Reading mutations in a nanobody against an Acinetobacter tetratricopeptide repeat protein

The starting design is a nanobody modelled against a largely helical face of a tetratricopeptide repeat protein from Acinetobacter. Every structure and binding verdict here comes from computation, and none from measurement.

Target sequence: MFKIHNLFDKFHLLVSDDQLPIQSTEAMDEFLEAQHYQDLLQQHPEQTLEYNYQRNALWNYLSAASRGYPEAQYQLALCYLHGQLGLKQDITQAKKWLELAASHGHLSAQQVLDHQFQQSYFS

Starting nanobody: QVQLQESGGGLVQPGGSLRLSCAASGSISSINAMGWYRQAPGKQRELVAAIYNDGDTNYADSVKGRFTISRDNAKNTVYLQMNSLKPEDTAVYYCTAIDYSLSRLYWGQGTQVTVSS

Residues are numbered sequentially along each chain, without an antibody numbering scheme. The binder surrounds target Trp59 with Ala33, Tyr37, Leu47, Ala50, Tyr52 and Ile98. Its CDR2 loop lies by target Arg55 and Asn56, while CDR3 reaches target Leu58, Leu62, Tyr80 and Trp97. Each variant is made from, and compared with, the parent, meaning the best design so far.

Problem. Binder Ile98 packs against target Trp59 and Leu62. Binder Tyr100 touches target Leu58, Leu62 and Leu87, and its backbone hydrogen-bonds to target Tyr80. What's the predicted verdict on I98L with Y100L?

Solution. Unfavorable: much weaker predicted binding. The variant has no reliable pose, so there are no new contacts to read, and neither mutation can be blamed alone.

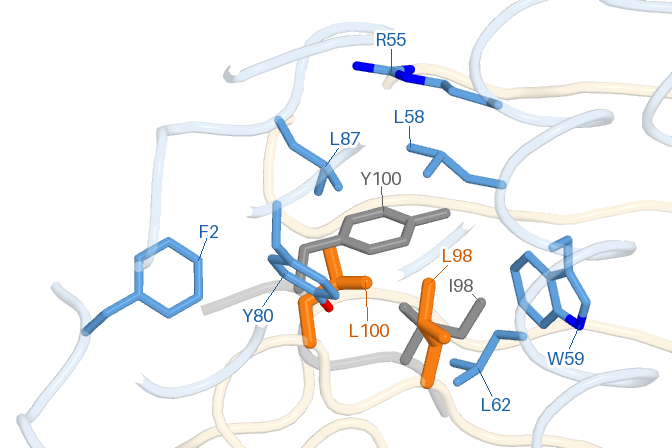
I98L and Y100L near target Leu58, Trp59, Leu62 and Leu87, with old side chains gray, new ones orange and target residues blue. Dashes in these pictures mark polar contacts in a single prediction; only those that persist from model to model count as bonds in the text.

Problem. Binder Ala33 rests on target Trp59, and binder Ile98 on target Trp59 and Leu62. What are A33G and I98M likely to do to binding?

Solution. Likely enhance it, and this variant becomes the parent. Met98 keeps both contacts, while Gly33 only grazes the tryptophan. Binder Tyr37, Arg45 and Tyr52 gain hydrogen bonds, though Asn58 loses one and Tyr100 leaves target Leu87. A flexible methionine and a smaller neighbor may let the binder settle differently, but the credit is shared.

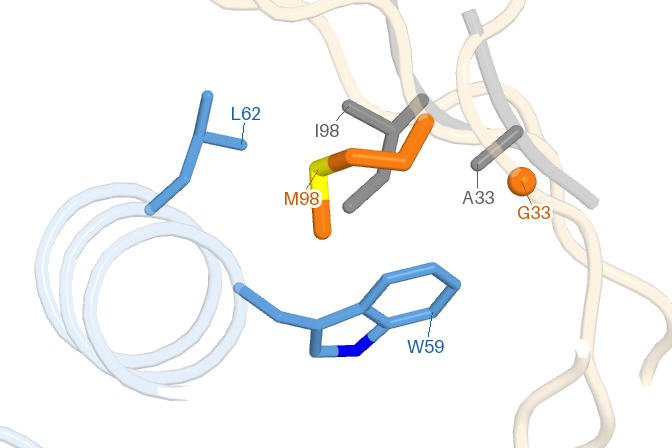
A33G and I98M beside target Trp59 and Leu62.

Problem. Binder Ser103 packs against target Tyr80 and Trp97 and hydrogen-bonds to target Gln93, Lys96 and Trp97. True or false: S103R is predicted to weaken binding.

Solution. True, and greatly, with no dependable pose. Arginine is probably too long for this snug polar site, and it would bring positive charge near target Lys96.

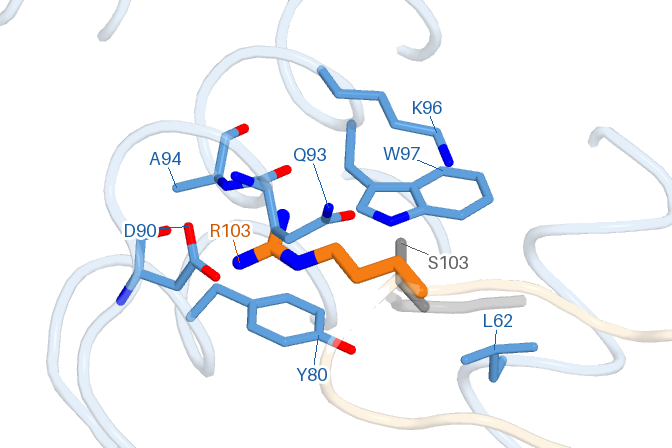
S103R laid onto the parent's pose, near target Tyr80, Gln93, Lys96 and Trp97.

Problem. Binder Gly33 grazes target Trp59, and binder Asp54 forms a salt bridge with target Arg55. What's the predicted verdict on G33A with D54N?

Solution. Unfavorable: far weaker predicted binding, and no convincing pose. The restored methyl group might crowd a site that now holds Met98, but the pair cannot separate this from the change at 54.

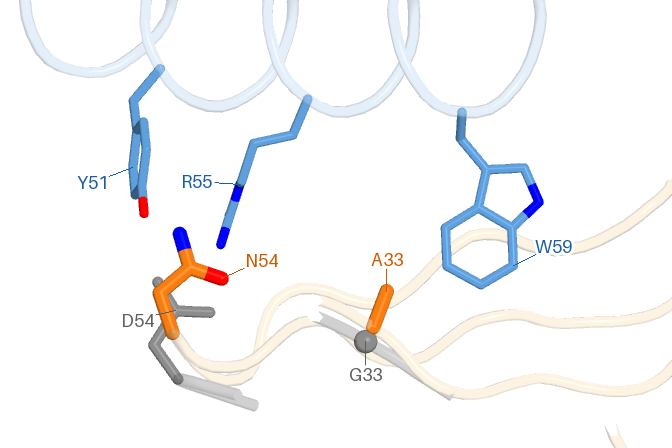
G33A and D54N laid onto the parent's pose, near target Tyr51, Arg55 and Trp59.

Problem. Binder Tyr100 now packs on target Leu58 and hydrogen-bonds to the backbone of target Arg55 and Trp59, while its own backbone bonds to target Tyr80. What's Y100L alone likely to do to binding?

Solution. Likely enhance it greatly, giving a new parent. Leu100 keeps the backbone bond and packs against target Leu58 and Leu87, while binder Leu105 gains target Leu62. Leucine's shape seems to suit this greasy patch better than a ring does. The earlier loss with I98L therefore probably reflects that mutation or the different background.

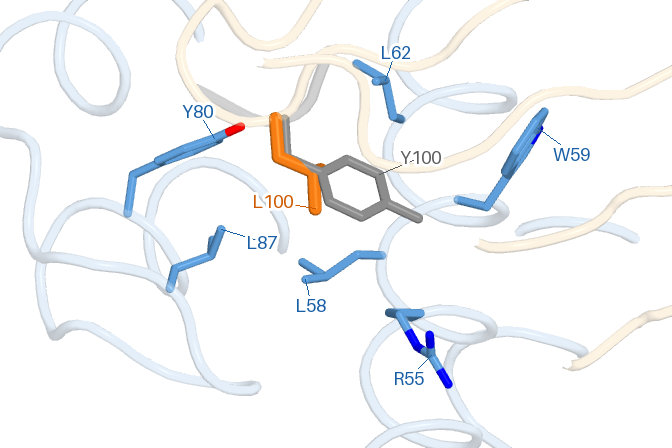
Y100L among target Leu58, Leu62, Tyr80 and Leu87.

Problem. Binder Tyr52 lies against target Arg55 and Trp59 and hydrogen-bonds to target Asn56. True or false: Y52D is predicted to weaken binding.

Solution. True, by a wide margin, and no reliable pose emerges. An acid near arginine looks attractive, but aspartate probably cannot replace the ring's packing.

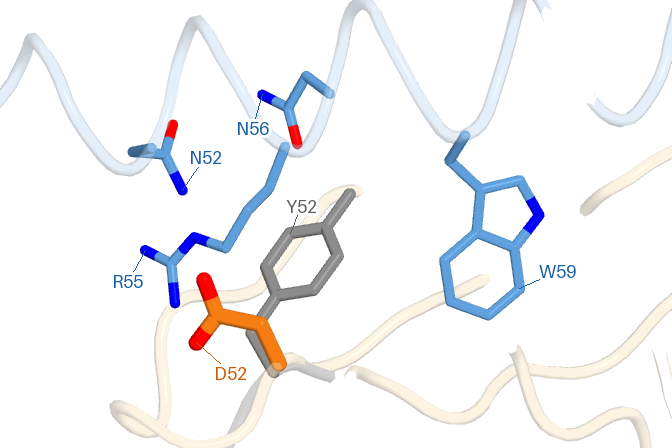
Y52D laid onto the parent's pose, near target Arg55, Asn56 and Trp59.

Problem. Binder Tyr52 contacts target Arg55, Asn56 and Trp59, and binder Leu100 packs on target Leu58 and Leu87. What's the predicted verdict on Y52E with L100F?

Solution. Unfavorable: much weaker predicted binding, with the pose uncertain. An acid at 52 and a ring at 100 each resemble a residue that has fared poorly, so either could be responsible.

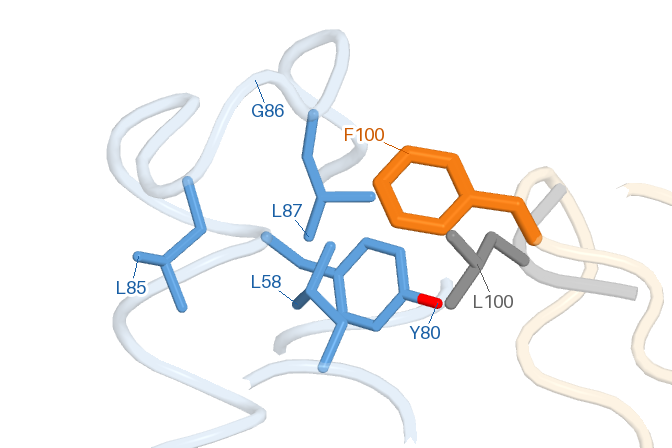
L100F laid onto the parent's pose, near target Leu58, Tyr80 and Leu87.

Problem. Binder Asp54 pairs with target Arg55, and binder Thr57 hardly reaches target Asn52. What are D54Y and T57L likely to do to binding?

Solution. Likely nothing, so the parent stays. Tyr54 packs on target Tyr51, Leu57 remains peripheral, and binder Leu100 gains target Arg55. The salt bridges from binder Asp54 and Asp56 both disappear, which suggests that they are replaceable.

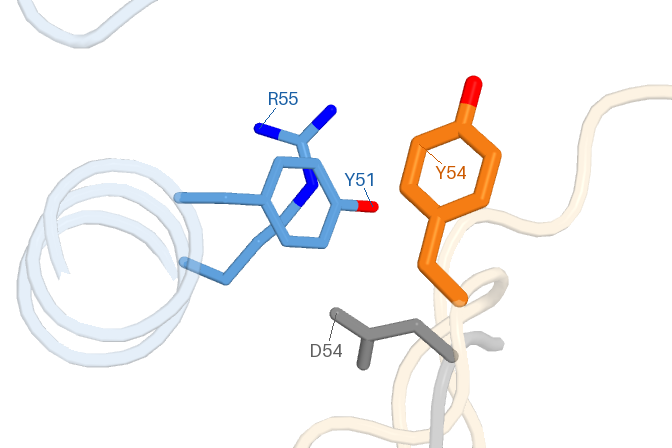
D54Y beside target Tyr51 and Arg55.

Problem. Binder Leu100 packs on target Leu58 and Leu87, with a backbone bond to target Tyr80. True or false: L100I is predicted to weaken binding.

Solution. True, and sharply. Ile100 keeps the bond and leans on target Tyr80, but loses both leucines. Isoleucine branches closer to the backbone, which probably puts its bulk in the wrong place despite its equal size.

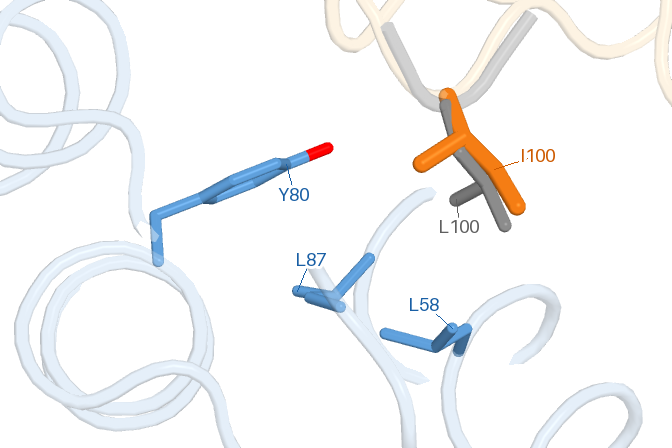
L100I near target Leu58, Tyr80 and Leu87.

Problem. Binder Tyr52 contacts target Arg55, Asn56 and Trp59. Binder Asn58 hydrogen-bonds to target Tyr37 and touches target Asn56. What's the predicted verdict on Y52Q with N58L?

Solution. Unfavorable: weaker predicted binding. Gln52 retains only target Arg55, and Leu58 packs on target Tyr37 and Asn56 without the hydrogen bond. Binder Tyr37 stops packing on target Trp59, and both salt bridges go. Thinner cover over the tryptophan is a plausible cause, though neither mutation is isolated.

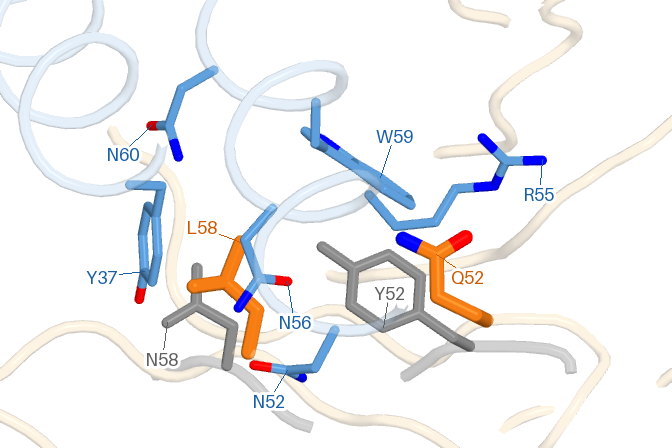
Y52Q and N58L near target Tyr37, Arg55, Asn56 and Trp59.

Problem. Binder Tyr52 packs on target Arg55 and Trp59 and bonds to target Asn56. Binder Asp56 bonds to target Asn52 and pairs with target Arg55. What are Y52W and D56T likely to do to binding?

Solution. Likely diminish it greatly. Trp52 keeps the packing but loses the hydrogen bond, and Thr56 makes no lasting contact. Binder Asn58 gains a bond to target Asn56, apparently too little to offset the changes at the two sites.

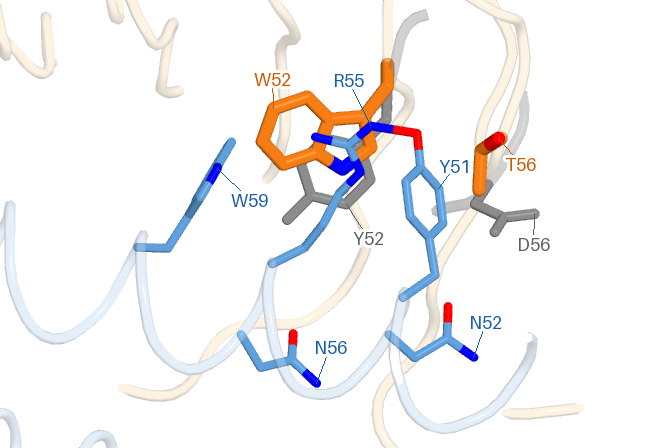
Y52W and D56T near target Asn52, Arg55, Asn56 and Trp59.

Problem. Binder Met34 only brushes target Trp59. True or false: M34L is predicted to weaken binding.

Solution. False; predicted binding barely shifts, and the parent stays. Leu34 is equally distant, probably because this position usually faces the nanobody's own core.

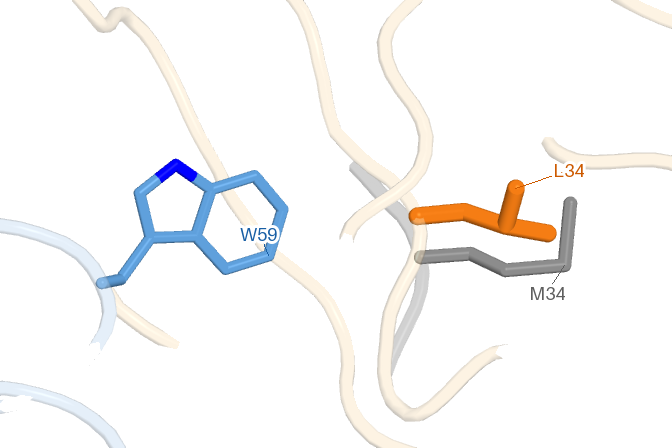
M34L with target Trp59.

Problem. Binder Ser101 makes only marginal contact with target Asp90 and Gln93. What's the predicted verdict on S101L?

Solution. Indifferent: no real predicted change, so it is not kept. Leu101 also stays at the margin, with seemingly little to pack against. Binder Ser103 trades its bonds to target Gln93 and Lys96 for one to target Tyr80.

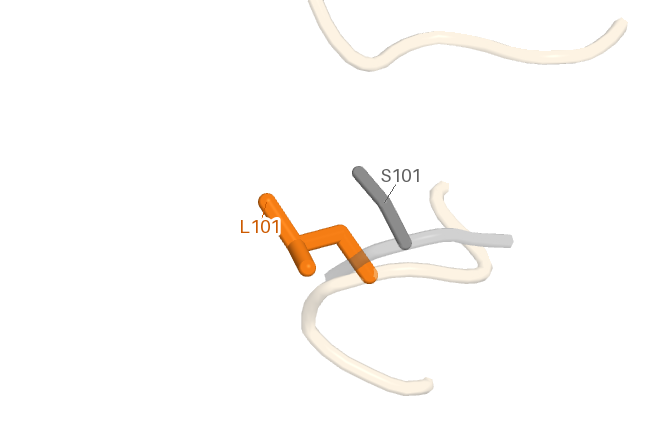
S101L, with no target residue close enough to be drawn.

Problem. Binder Asn58 hydrogen-bonds to target Tyr37 and packs on target Asn56. What's N58Y likely to do to binding?

Solution. Likely diminish it greatly. Tyr58 still touches target Asn56 but loses target Tyr37 altogether. The long aromatic side chain may be too big to sit between them.

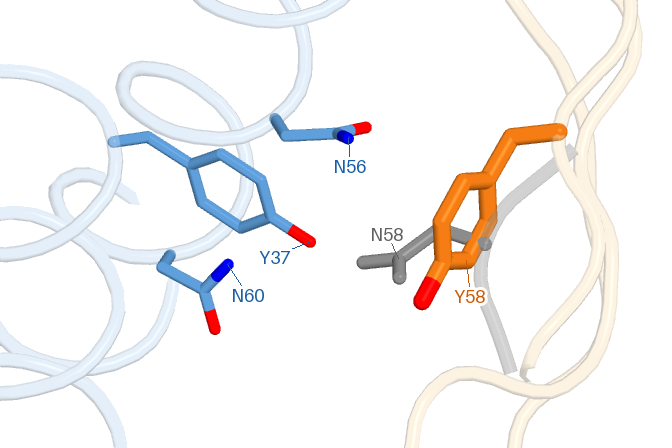
N58Y near target Tyr37, Asn56 and Asn60.

Problem. Binder Asn58 contacts target Tyr37 and Asn56, while binder Leu102 skims target Gln93 and Lys96. True or false: N58H with L102S is predicted to weaken binding.

Solution. False; predicted binding hardly moves, and the parent stays. His58 packs on both partners, and Ser102 remains marginal. Both salt bridges vanish as binder Asp54 meets target Tyr51. Moderate size may matter more at 58 than the hydrogen bond does.

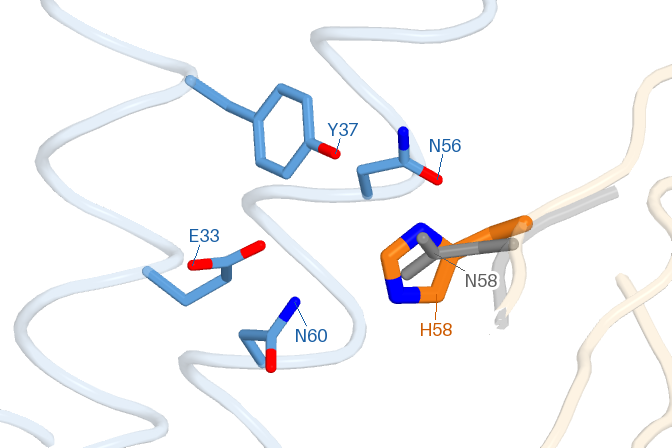
N58H near target Tyr37 and Asn56.

Problem. Binder Tyr52 packs on target Arg55 and Trp59 and bonds to target Asn56. What's the predicted verdict on Y52G?

Solution. Unfavorable: far weaker predicted binding. Gly52 scarcely reaches target Arg55, and both salt bridges are lost. Since other variants shed those bridges harmlessly, the missing ring and hydroxyl are the likelier cause.

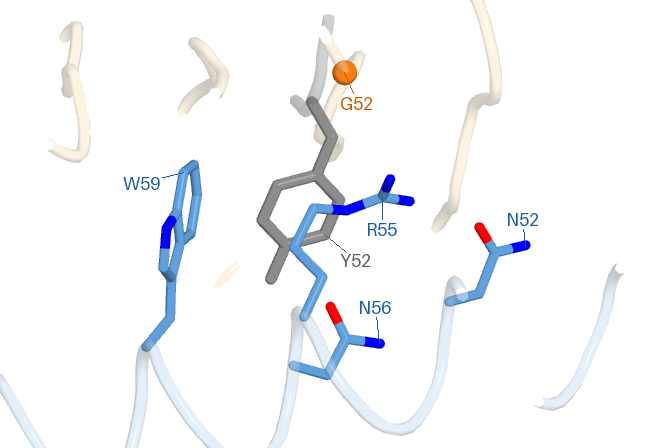
Y52G near target Arg55, Asn56 and Trp59.

Problem. Binder Ser103 sits against target Tyr80 and Trp97, bonding to target Gln93, Lys96 and Trp97. What's S103I likely to do to binding?

Solution. Likely diminish it severely, with no trustworthy pose. Uncharged isoleucine fares as poorly as arginine, which suggests that the site needs serine's small size, its hydroxyl, or both.

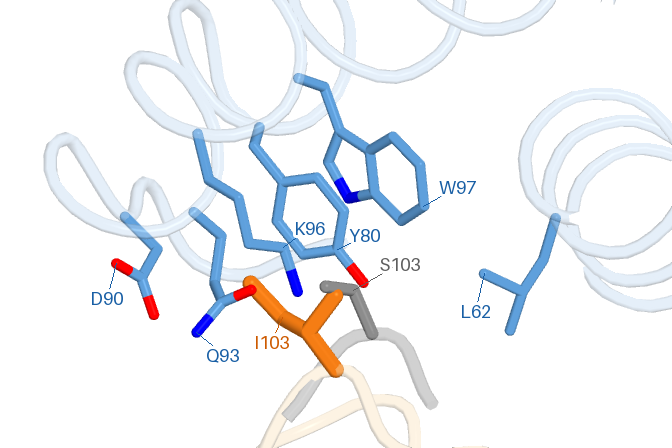
S103I laid onto the parent's pose, near target Tyr80, Gln93, Lys96 and Trp97.

Problem. Binder Asp56 hydrogen-bonds to target Asn52 and forms a salt bridge with target Arg55. True or false: D56S is predicted to weaken binding.

Solution. False; predicted binding strengthens, and this variant becomes the parent. Ser56 both bonds to and packs on target Asn52. Binder Asp54 leaves its salt bridge for target Tyr51, binder Leu100 gains target Arg55, and binder Gln44 gains target Gln23. A small neutral residue may let the loop sit closer without the cost of stripping water from a charge.

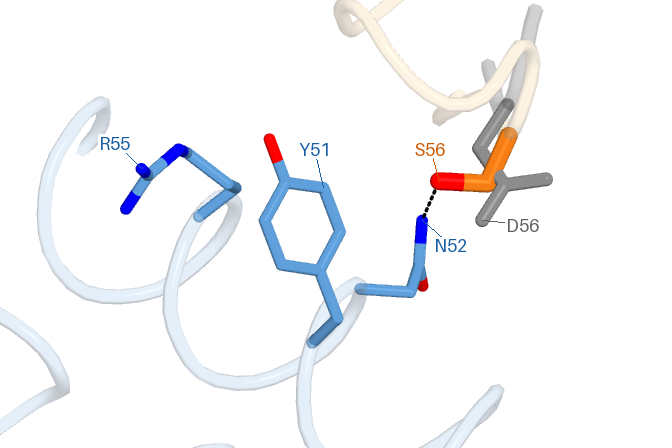
D56S near target Tyr51, Asn52 and Arg55.

Problem. Binder Ser56 bonds to and packs on target Asn52. Binder Leu100 touches target Arg55, Leu58 and Leu87. What's the predicted verdict on S56T with L100W?

Solution. Unfavorable: much weaker predicted binding. Thr56 keeps serine's contacts, and Trp100 even adds target Trp59, but binder Leu105 loses target Trp59 and Ser63. The large ring may displace CDR3, although threonine cannot be cleared, having appeared only in losing pairs.

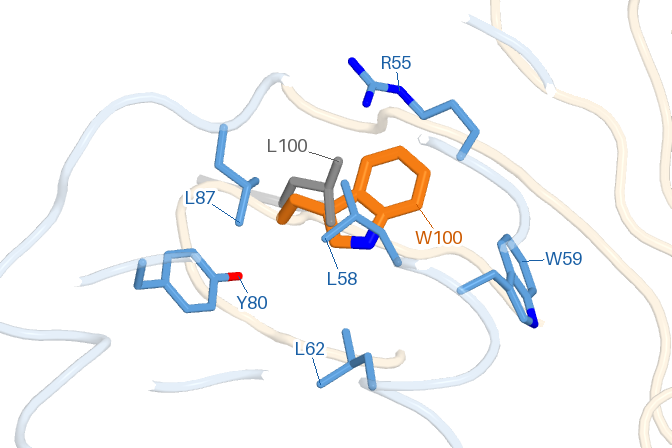
L100W among target Arg55, Leu58, Trp59 and Leu87.

The best design carries A33G, D56S, I98M and Y100L. It is predicted to bind far better than the starting design, and its modelled interface is confident.

Final nanobody: QVQLQESGGGLVQPGGSLRLSCAASGSISSINGMGWYRQAPGKQRELVAAIYNDGSTNYADSVKGRFTISRDNAKNTVYLQMNSLKPEDTAVYYCTAMDLSLSRLYWGQGTQVTVSS

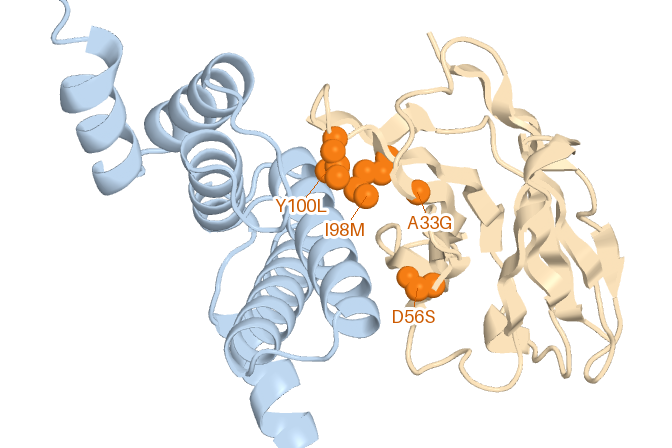
The final complex, with the target pale blue, the binder pale orange and side chains that differ from the start as orange spheres.

The predictions favor a binder that encloses target Trp59 with mostly aromatic and hydrophobic side chains, here Tyr37, Leu47, Ala50, Tyr52, Thr96, Met98 and Leu105, with Met98 and Gly33 supported as a pair. They favor tyrosine at binder 52, spanning target Arg55, Asn56 and Trp59, and leucine at 100, reaching target Leu58 and Leu87. Small polar residues complete the interface: serine at 103 by target Tyr80 and Trp97, serine at 56 by target Asn52, and asparagine, or perhaps histidine, at 58.

They disfavor removing the ring at binder 52, putting isoleucine or an aromatic at 100, enlarging 103, and placing tyrosine at 58. Binder positions 34, 57, 101 and 102 appear tolerant of the changes tried, and salt bridges to target Arg55 appear to matter less than close, well-shaped packing.